# Antibody Fv variants against a plasmid stabilization system protein

This site on a plasmid stabilization system protein posed two chemical problems side by side. Its isoleucine-rich strands offered a nonpolar surface, while the neighboring loop and helix carried charges of both signs, which are costly to pull out of water.

Target sequence: MHIKPIRSDLEAYLREHNLTKKFQKAKIFFENNPFHPSLNTEILEPKERLIYSFRLDKKYRAIFIYIDTETIEIITLTNHYK

Starting Fv: VH: QVQLVQSGAEVKKPGASVKVSCKASGYTSYINITHWVRQAPGQGLEWMGRIYGVGGFTKYAPRLQDRVTMTRDTSTSTVYMELSSLRSEDTAVYYCAREEFILSYFSEYEFYWGQGTTVTVSS VL: DVVMTQSPLSLPVTLGQPASISCKSSQSLLERKGLTDLNWFQQRPGQSPRRLIYKVSNRDSGVPDRFSGSGSGTDFTLKISRVEAEDVGVYYCMQDLESPYTFGQGTRLEIK

Modelled complex:
Amino acid sequence: MHIKPIRSDLEAYLREHNLTKKFQKAKIFFENNPFHPSLNTEILEPKERLIYSFRLDKKYRAIFIYIDTETIEIITLTNHYK
Amino acid sequence: QVQLVQSGAEVKKPGASVKVSCKASGYTSYINITHWVRQAPGQGLEWMGRIYGVGGFTKYAPRLQDRVTMTRDTSTSTVYMELSSLRSEDTAVYYCAREEFILSYFSEYEFYWGQGTTVTVSS
Amino acid sequence: DVVMTQSPLSLPVTLGQPASISCKSSQSLLERKGLTDLNWFQQRPGQSPRRLIYKVSNRDSGVPDRFSGSGSGTDFTLKISRVEAEDVGVYYCMQDLESPYTFGQGTRLEIK
Repeated sequence: MHIKPIRSDLEAYLREHNLTKKFQKAKIFFENNPFHPSLNTEILEPKERLIYSFRLDKKYRAIFIYIDTETIEIITLTNHYK
Repeated sequence: QVQLVQSGAEVKKPGASVKVSCKASGYTSYINITHWVRQAPGQGLEWMGRIYGVGGFTKYAPRLQDRVTMTRDTSTSTVYMELSSLRSEDTAVYYCAREEFILSYFSEYEFYWGQGTTVTVSS
Repeated sequence: DVVMTQSPLSLPVTLGQPASISCKSSQSLLERKGLTDLNWFQQRPGQSPRRLIYKVSNRDSGVPDRFSGSGSGTDFTLKISRVEAEDVGVYYCMQDLESPYTFGQGTRLEIK
């Protein structure tokens, strides 16, 4: 599993919220196993839209889609996840 | 606000193909899904399929999957729908409809429609 | 495919009076407890469709509060508390629980 390089605005978001190390740790877990328990990978509703999230920490999540069977793209980062 | 502008009306003969464009302008999110919906004269709405703005993944209605192709050009924020092997029953207004994620993820999507493109298939 | 059935197909209404449109699905639209994938669209004469209601009862941005949606499982209702002249058009229910997404036949609302 591969996470595409994230956009520069998302890199800035990570720095602004002190999430750079947490994201790199989560990336390592995700690329090894997207279902690693610490990630709490979830599909957003409605499920037919195939939009997913994984945890960075207790407050923050990354939102992503599959661009092919082995590659995802991070769409946004957020602390407003439920 | 997103505005969707579609290409102009088309008149085609049976057996031809048509390619309709849908260009998004204004405020757009990186997360978007474009659907195509058609409406034959005096009839209801038929969902044709959808395409992701990112990655270009598609899902087509089974009735059309052999004849429909959806593509996108991310550099121009434009989505295309091509329908091949046209028949008289393909005469319809073709709409693009776009879901835009609000940057927060409260599971809310803004939903916008293009103005429609009339495609007439006649001998 | 999920079949969506609307009634009535033609709905003449006096200005200022309520209107009610029924939509029934051939299977439950429940995705999970508290989430049902049923939408309502309005198409005014000569215009593109517009979403009014999503997830059964949530009004879309800019939709007047005289529009309300209700229902569960397979039975759904769109209500207009007091019909205005601008409400003339065709109303469609639509399911997006599963592909292909499917619409009801439409209900034409007209002023008597």

Every structure and outcome here was computed, and none was measured. HC and LC mark the antibody's heavy and light chains, each numbered sequentially.

In the starting design, which served as the first lead, the heavy chain covered target I51, I65, I67 and I75. HC E99 and LC D96 formed salt bridges with target R49, HC R50 paired with target E48, and CDR-L1 lay along target E45 to K47.

## HC Y30F + HC Y52H

HC Y30 in CDR-H1 only grazed target I75, while HC Y52 in CDR-H2 hydrogen-bonded to the backbone of target R49 and rested on target I65. The variant ranked worse than the starting design. It could not be placed reliably on the target, so its contacts were unknown. The shorter histidine may have missed the backbone bond, but neither mutation was tested alone.

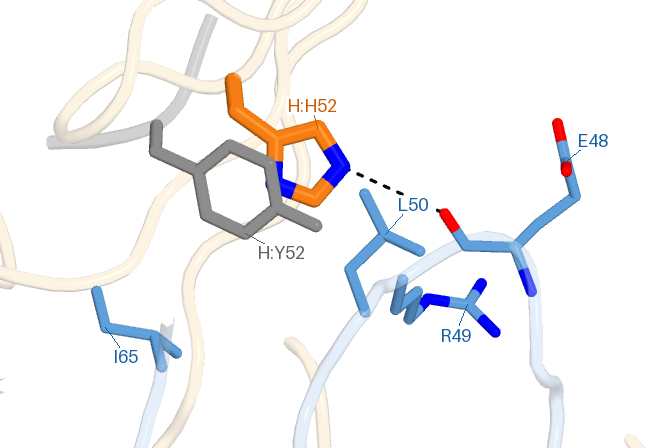
HC Y52H near target E48, R49, L50 and I65, with the old side chain gray, the new one orange and target residues blue. The close-ups each come from a single predicted structure, whose polar contacts are dashed; the text goes by what most predictions agree on, which may be fewer bonds.

## HC E99D

HC E99 in CDR-H3 lay against target R49 and paired with its charge. Shortening it to aspartate was predicted to weaken binding, and no trustworthy model of the complex emerged. Because the charge was kept, the likely problem was the loss of one methylene of reach.

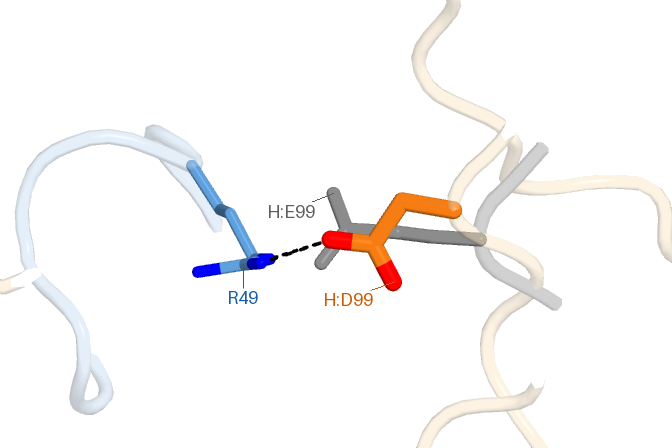
HC E99D beside target R49.

## HC F57M

The ring of HC F57 in CDR-H2 sat on target I67. Methionine was superior by the score, and this variant became the current lead. HC M57 touched both target I65 and I67, suggesting that a flexible chain followed these branched residues better than a rigid ring. Elsewhere, HC I31 lost target I75, and HC E99 kept only its salt bridge to target R49.

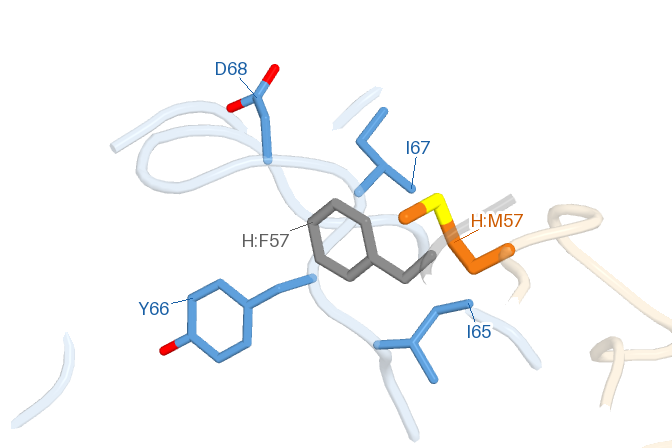
HC F57M with target I65, Y66, I67 and D68.

## HC V54I + HC L103G

In the current lead, HC V54 in CDR-H2 contacted target I75, and HC L103 in CDR-H3 brushed target T78 and H80. The pair ranked worse and was dropped. HC I54 met target I65 instead, HC G103 made no lasting contact, and CDR-H1 gained target E73 and I75 while losing T76. Either added bulk in CDR-H2 or a floppier CDR-H3 could have been responsible.

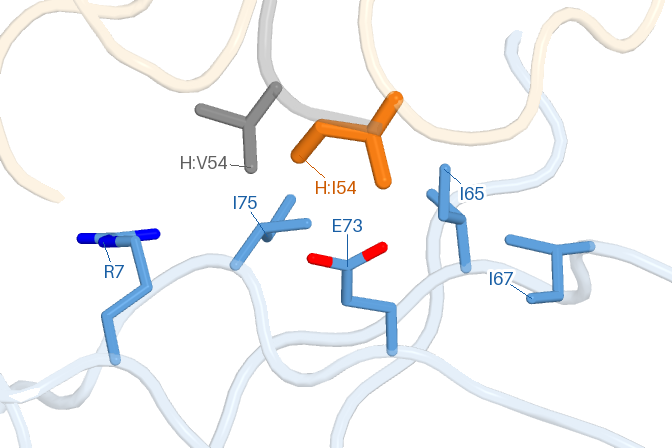
HC V54I among target R7, I65, I67, E73 and I75.

## HC I31L

HC I31 in CDR-H1 leaned on target I63 and T76. Its isomer leucine ranked far better and was carried forward.

HC L31 settled against target I51 and I75. Next to it, HC Y30 gained a hydrogen bond to target E73 and contact with target I75, while HC V54 moved from target I75 to I65. Shifting the branch point away from the backbone probably let the loop seat more closely on the strands. That apparently outweighed the loss of a salt bridge between LC R32 and target E45.

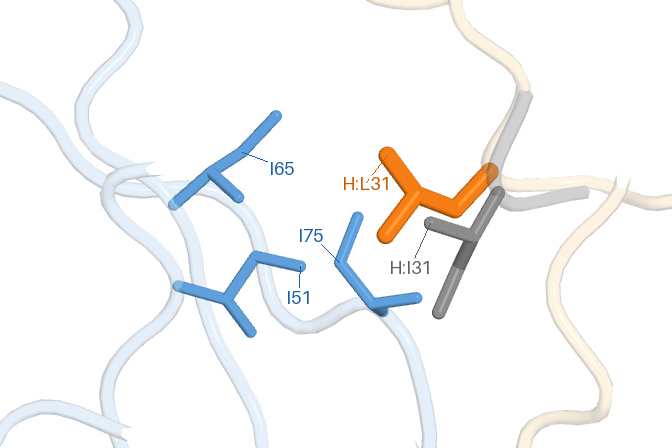
HC I31L with target I51, I65 and I75, the old binder overlaid on the new pose.

## LC L35N + LC Y101W

LC L35 in CDR-L1 lay against target E45, and LC Y101 in CDR-L3 touched and hydrogen-bonded to target E48 and R49. Together the mutations were predicted to strengthen binding, and both entered the current lead.

LC N35 added backbone and side-chain hydrogen bonds to target E45. LC W101 kept a bond to target E48 and contact with target R49, and LC S99 also bonded to target E48. An amide plausibly suited a glutamate neighbor better than leucine did, and an indole offers arginine a broad face, but the two contributions could not be separated.

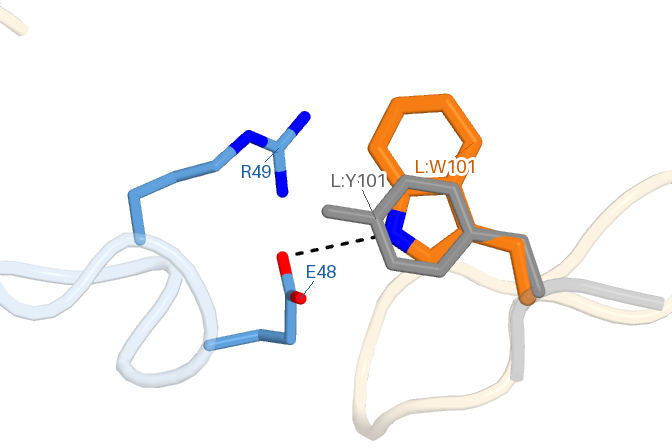
LC Y101W beside target E48 and R49.

## HC I33T

HC I33 in CDR-H1 pressed against target R49. With threonine, the variant was far inferior by the score, and its placement on the target was uncertain. The smaller, more polar residue may have withdrawn nonpolar support from the arginine side chain.

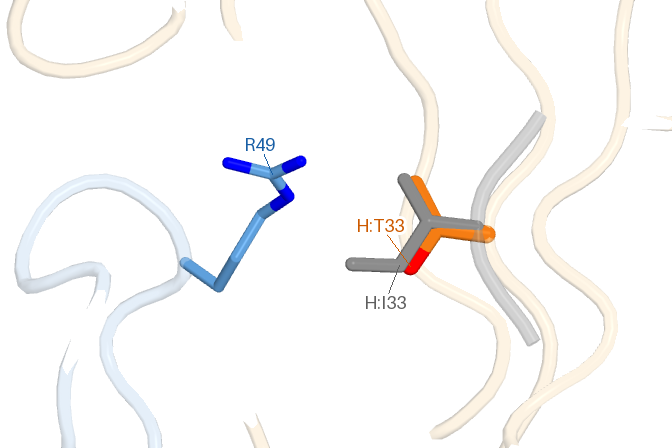
HC I33T beside target R49, the variant overlaid on the earlier design's pose.

## HC F101P + LC D96G

HC F101 in CDR-H3 covered target I51, while LC D96 in CDR-L3 held target R49 through close contact and a salt bridge. This variant ranked far worse. HC P101 had no stable contact, and LC G96 only skimmed target P46, E48 and R49. LC D37 and HC Y109 picked up the arginine, evidently without making up the loss. The missing ring, the missing charge or altered loop backbones could each have contributed.

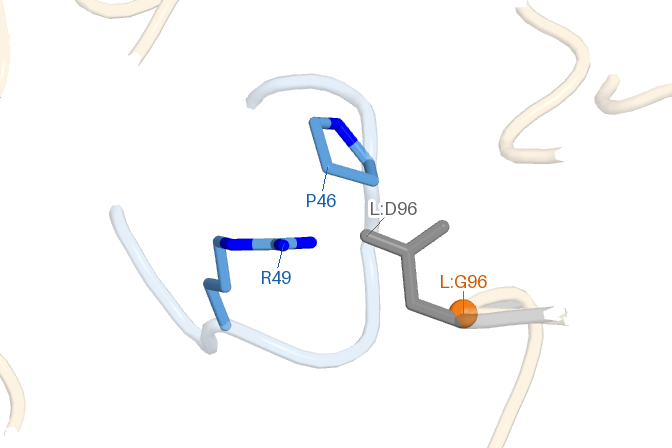
LC D96G with target P46 and R49.

## HC L31F + LC N35S

HC L31 contacted target I51, I65 and I75, and LC N35 hydrogen-bonded to target E45. The ranking hardly moved, so the current lead stayed. HC F31 reached the same isoleucines and LC S35 kept the bonds, although HC M57 lost target I65. Both positions seemed to tolerate a size change that preserved their chemistry, unless opposing effects canceled.

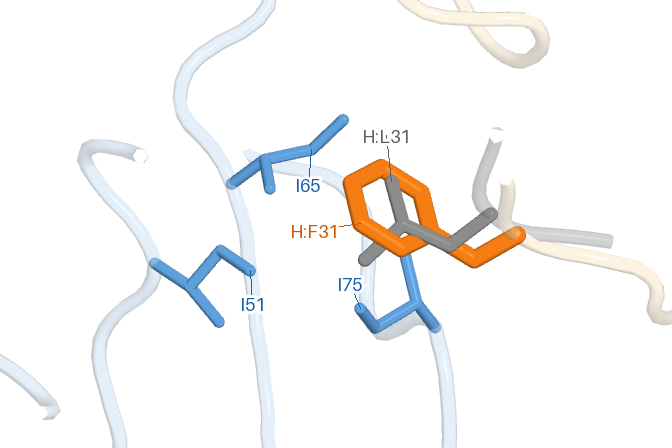
HC L31F among target I51, I65 and I75.

## HC L31Y

HC L31, nestled among target I51, I65 and I75, was changed to tyrosine. The mutation was predicted to weaken binding greatly. HC Y31 touched the same residues and HC M57 lost target I65, just as with phenylalanine, so the contacts did not explain the gap. A likely cause was burial of the hydroxyl among nonpolar side chains with no hydrogen-bond partner.

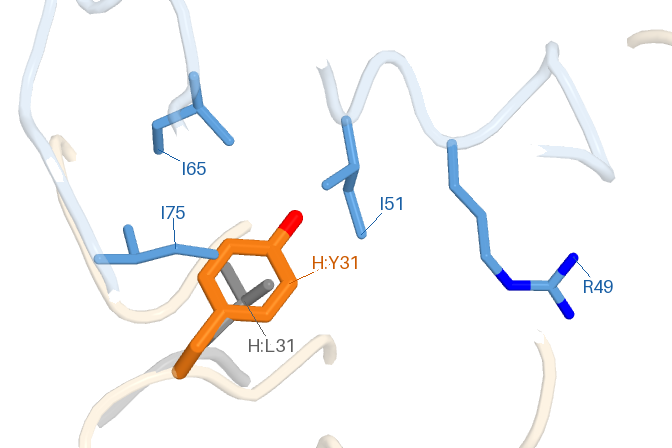
HC L31Y with target R49, I51, I65 and I75.

## HC L103Q + LC K33Y

HC L103 now rested on target T76. LC K33 in CDR-L1 formed a salt bridge with target E42 and lay along target E45, making a backbone hydrogen bond there. The double mutation was inferior by the score. HC Q103 had no consistent partner, LC Y33 retained only packing against target E45, and LC R32 lost its backbone bond to that residue. Removing a positive charge beside two glutamates was a plausible cost, though the heavy-chain mutation may have shared the blame.

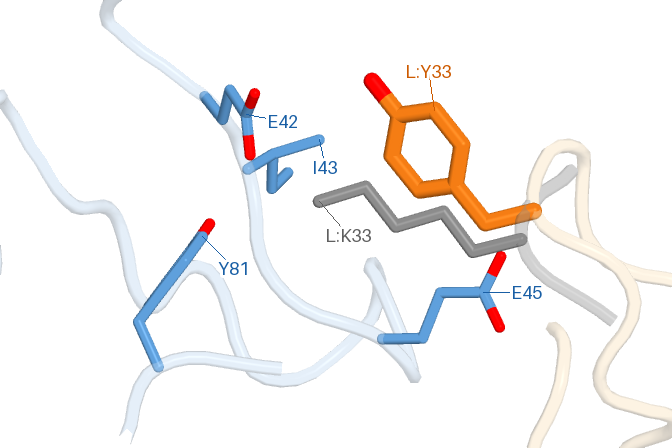
LC K33Y near target E42, I43, E45 and Y81.

## LC R32N

LC R32 in CDR-L1 engaged target E45 only through a backbone hydrogen bond. Asparagine ranked about level and was not adopted. The bond survived, and HC Y109 gained one to target R49, suggesting that the LC R32 side chain contributed little in this lead.

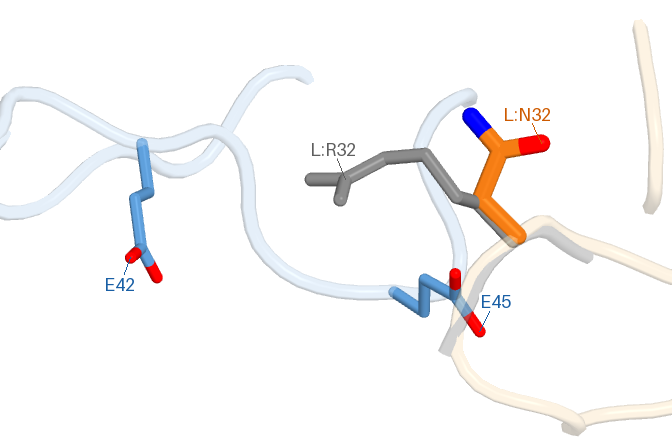
LC R32N with target E42 and E45.

## LC E31Q

LC E31 in CDR-L1 ran along target E45, P46 and K47, bonding to the backbone of K47 while sitting near the like charge of E45. Predicted binding was essentially unchanged with glutamine, and the current lead was retained. LC Q31 kept the packing and the hydrogen bond. The repulsion it removed was perhaps already screened by water or nearby basic residues.

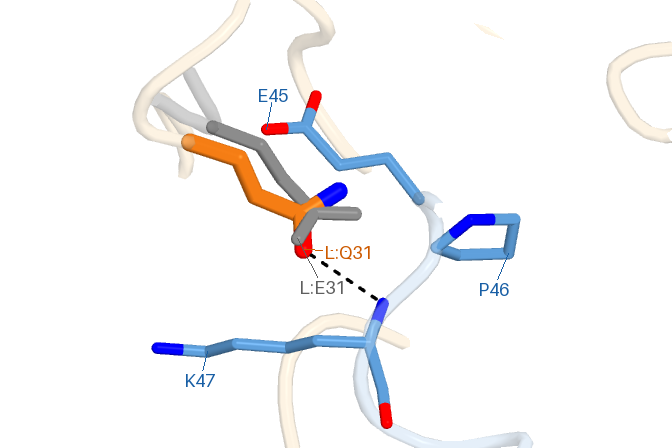
LC E31Q alongside target E45, P46 and K47.

## LC D96S

LC D96 sat against target R49 as one of its acidic partners. Serine ranked worse. It made only glancing contact with target P46 and E48, and LC W101 also lost the arginine, although HC Y109 came against it. This single mutation suggested that the aspartate both neutralized target R49 and positioned it for neighboring side chains.

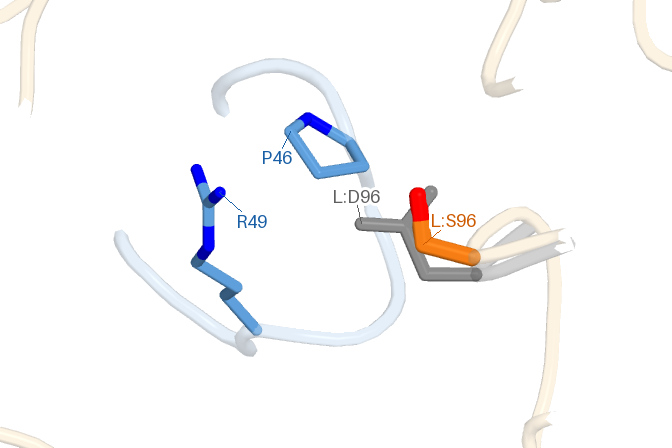
LC D96S with target P46 and R49.

## HC Y105H + LC D96E

HC Y105 in CDR-H3 scarcely reached target H80, whereas LC D96 was paired with target R49. The combination was predicted to weaken binding. HC H105 made no persistent contact. LC E96 kept the salt bridge without the close packing, and hydrogen bonds from LC N35 to target E45 and from LC W101 to target E48 disappeared. The longer acid may have nudged the light chain out of place, but its effect was not isolated.

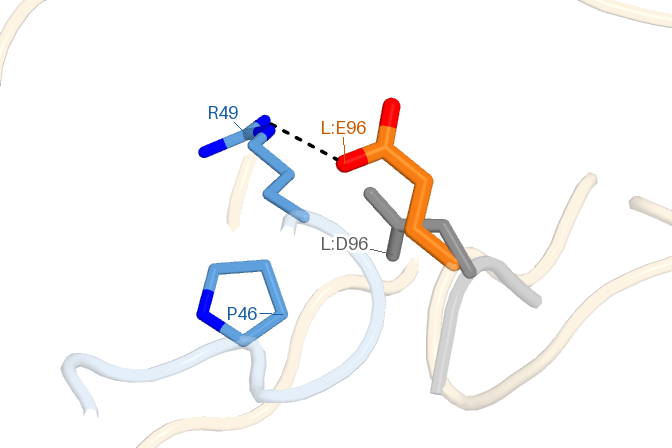
LC D96E with target P46 and R49.

## HC L103W

HC L103 contacted target T76. Tryptophan was neither superior nor inferior by the score, so leucine remained. The indole only brushed target T76 and T78, suggesting that this edge of the site had no pocket to reward extra bulk.

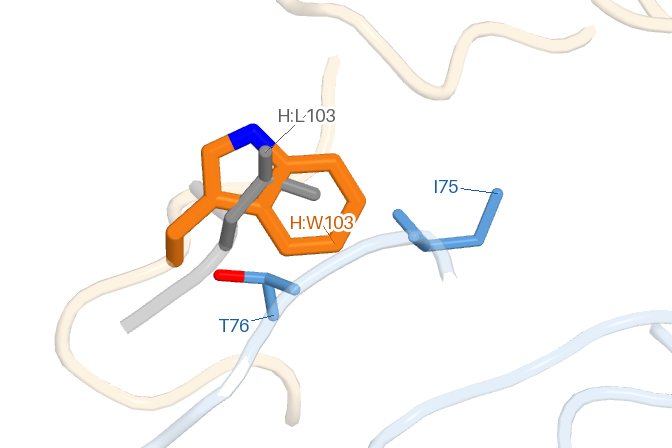
HC L103W near target I75 and T76.

## LC D37S

LC D37 in CDR-L1 made marginal contact with target P46. The serine variant ranked about the same and was set aside. LC S37 was just as peripheral. Nearby, LC G34 gained a backbone hydrogen bond to target E45 as LC N35 lost its side-chain bond, changes that may have balanced out.

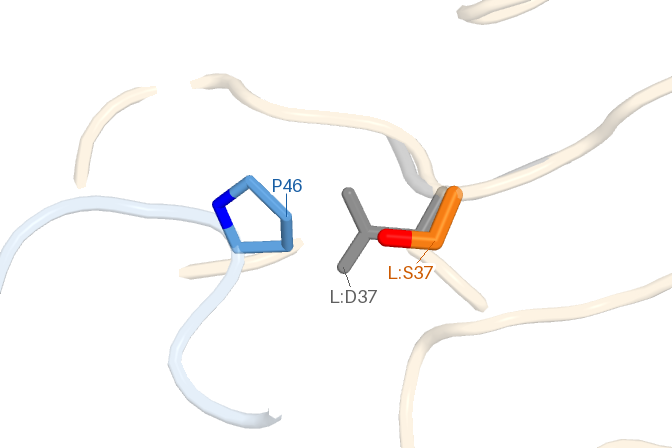
LC D37S beside target P46.

## HC Y30F + HC V54I

HC Y30 lay across target R7, E73 and I75 and hydrogen-bonded to E73, while HC V54 touched target I65 and E73. This pair ranked worse than the current lead. Both new residues kept the same neighbors, but phenylalanine could not make the hydrogen bond. That loss was a plausible cause, as was crowding by HC I54, which had also appeared in an earlier inferior variant.

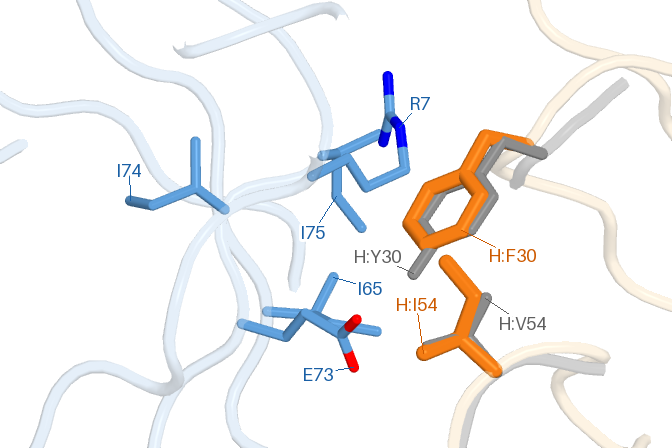
HC Y30F + HC V54I with target R7, I65, E73, I74 and I75.

## HC I31L + HC F57M + LC L35N + LC Y101W

The best design overall carried these four mutations. It ranked far better than the start, and its interface was modeled with confidence.

Final Fv: VH: QVQLVQSGAEVKKPGASVKVSCKASGYTSYLNITHWVRQAPGQGLEWMGRIYGVGGMTKYAPRLQDRVTMTRDTSTSTVYMELSSLRSEDTAVYYCAREEFILSYFSEYEFYWGQGTTVTVSS VL: DVVMTQSPLSLPVTLGQPASISCKSSQSLLERKGNTDLNWFQQRPGQSPRRLIYKVSNRDSGVPDRFSGSGSGTDFTLKISRVEAEDVGVYYCMQDLESPWTFGQGTRLEIK

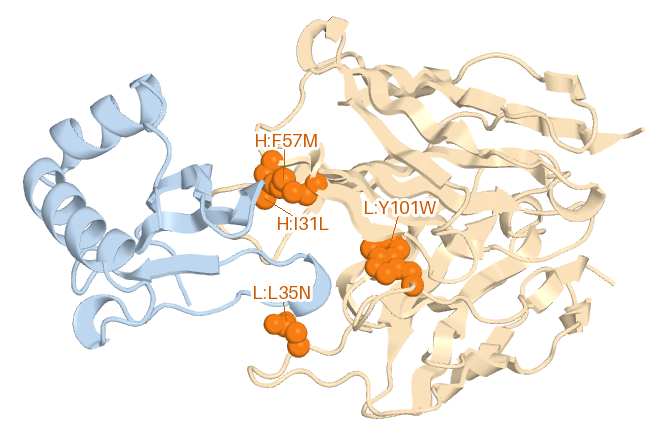
The whole final complex, with the target pale blue, the binder pale orange and side chains that differ from the start as orange spheres.

## What the predictions favored

Over the target's isoleucines, the predictions favored well-fitted nonpolar side chains: leucine at HC 31 and methionine at HC 57, with HC F101 and HC F106 completing the cover. At HC 31, phenylalanine appeared tolerable, but isoleucine and tyrosine ranked far below leucine. Tyrosine looked useful where its hydroxyl had a partner, at HC 30 and HC 52, although that evidence came from paired mutations.

Around target R49, the preferred arrangement was glutamate at HC 99, aspartate at LC 96 and isoleucine at HC 33, with tryptophan at LC 101 alongside. The target's glutamates were met by HC R50, lysine at LC 33 and a small hydrogen-bonding residue at LC 35. The single mutations at LC 31, LC 32, LC 37 and HC 103 made little difference.

The predictions argued against burying a hydroxyl among the isoleucines, trimming the nonpolar support beside target R49, and removing or resizing the acids that paired with it.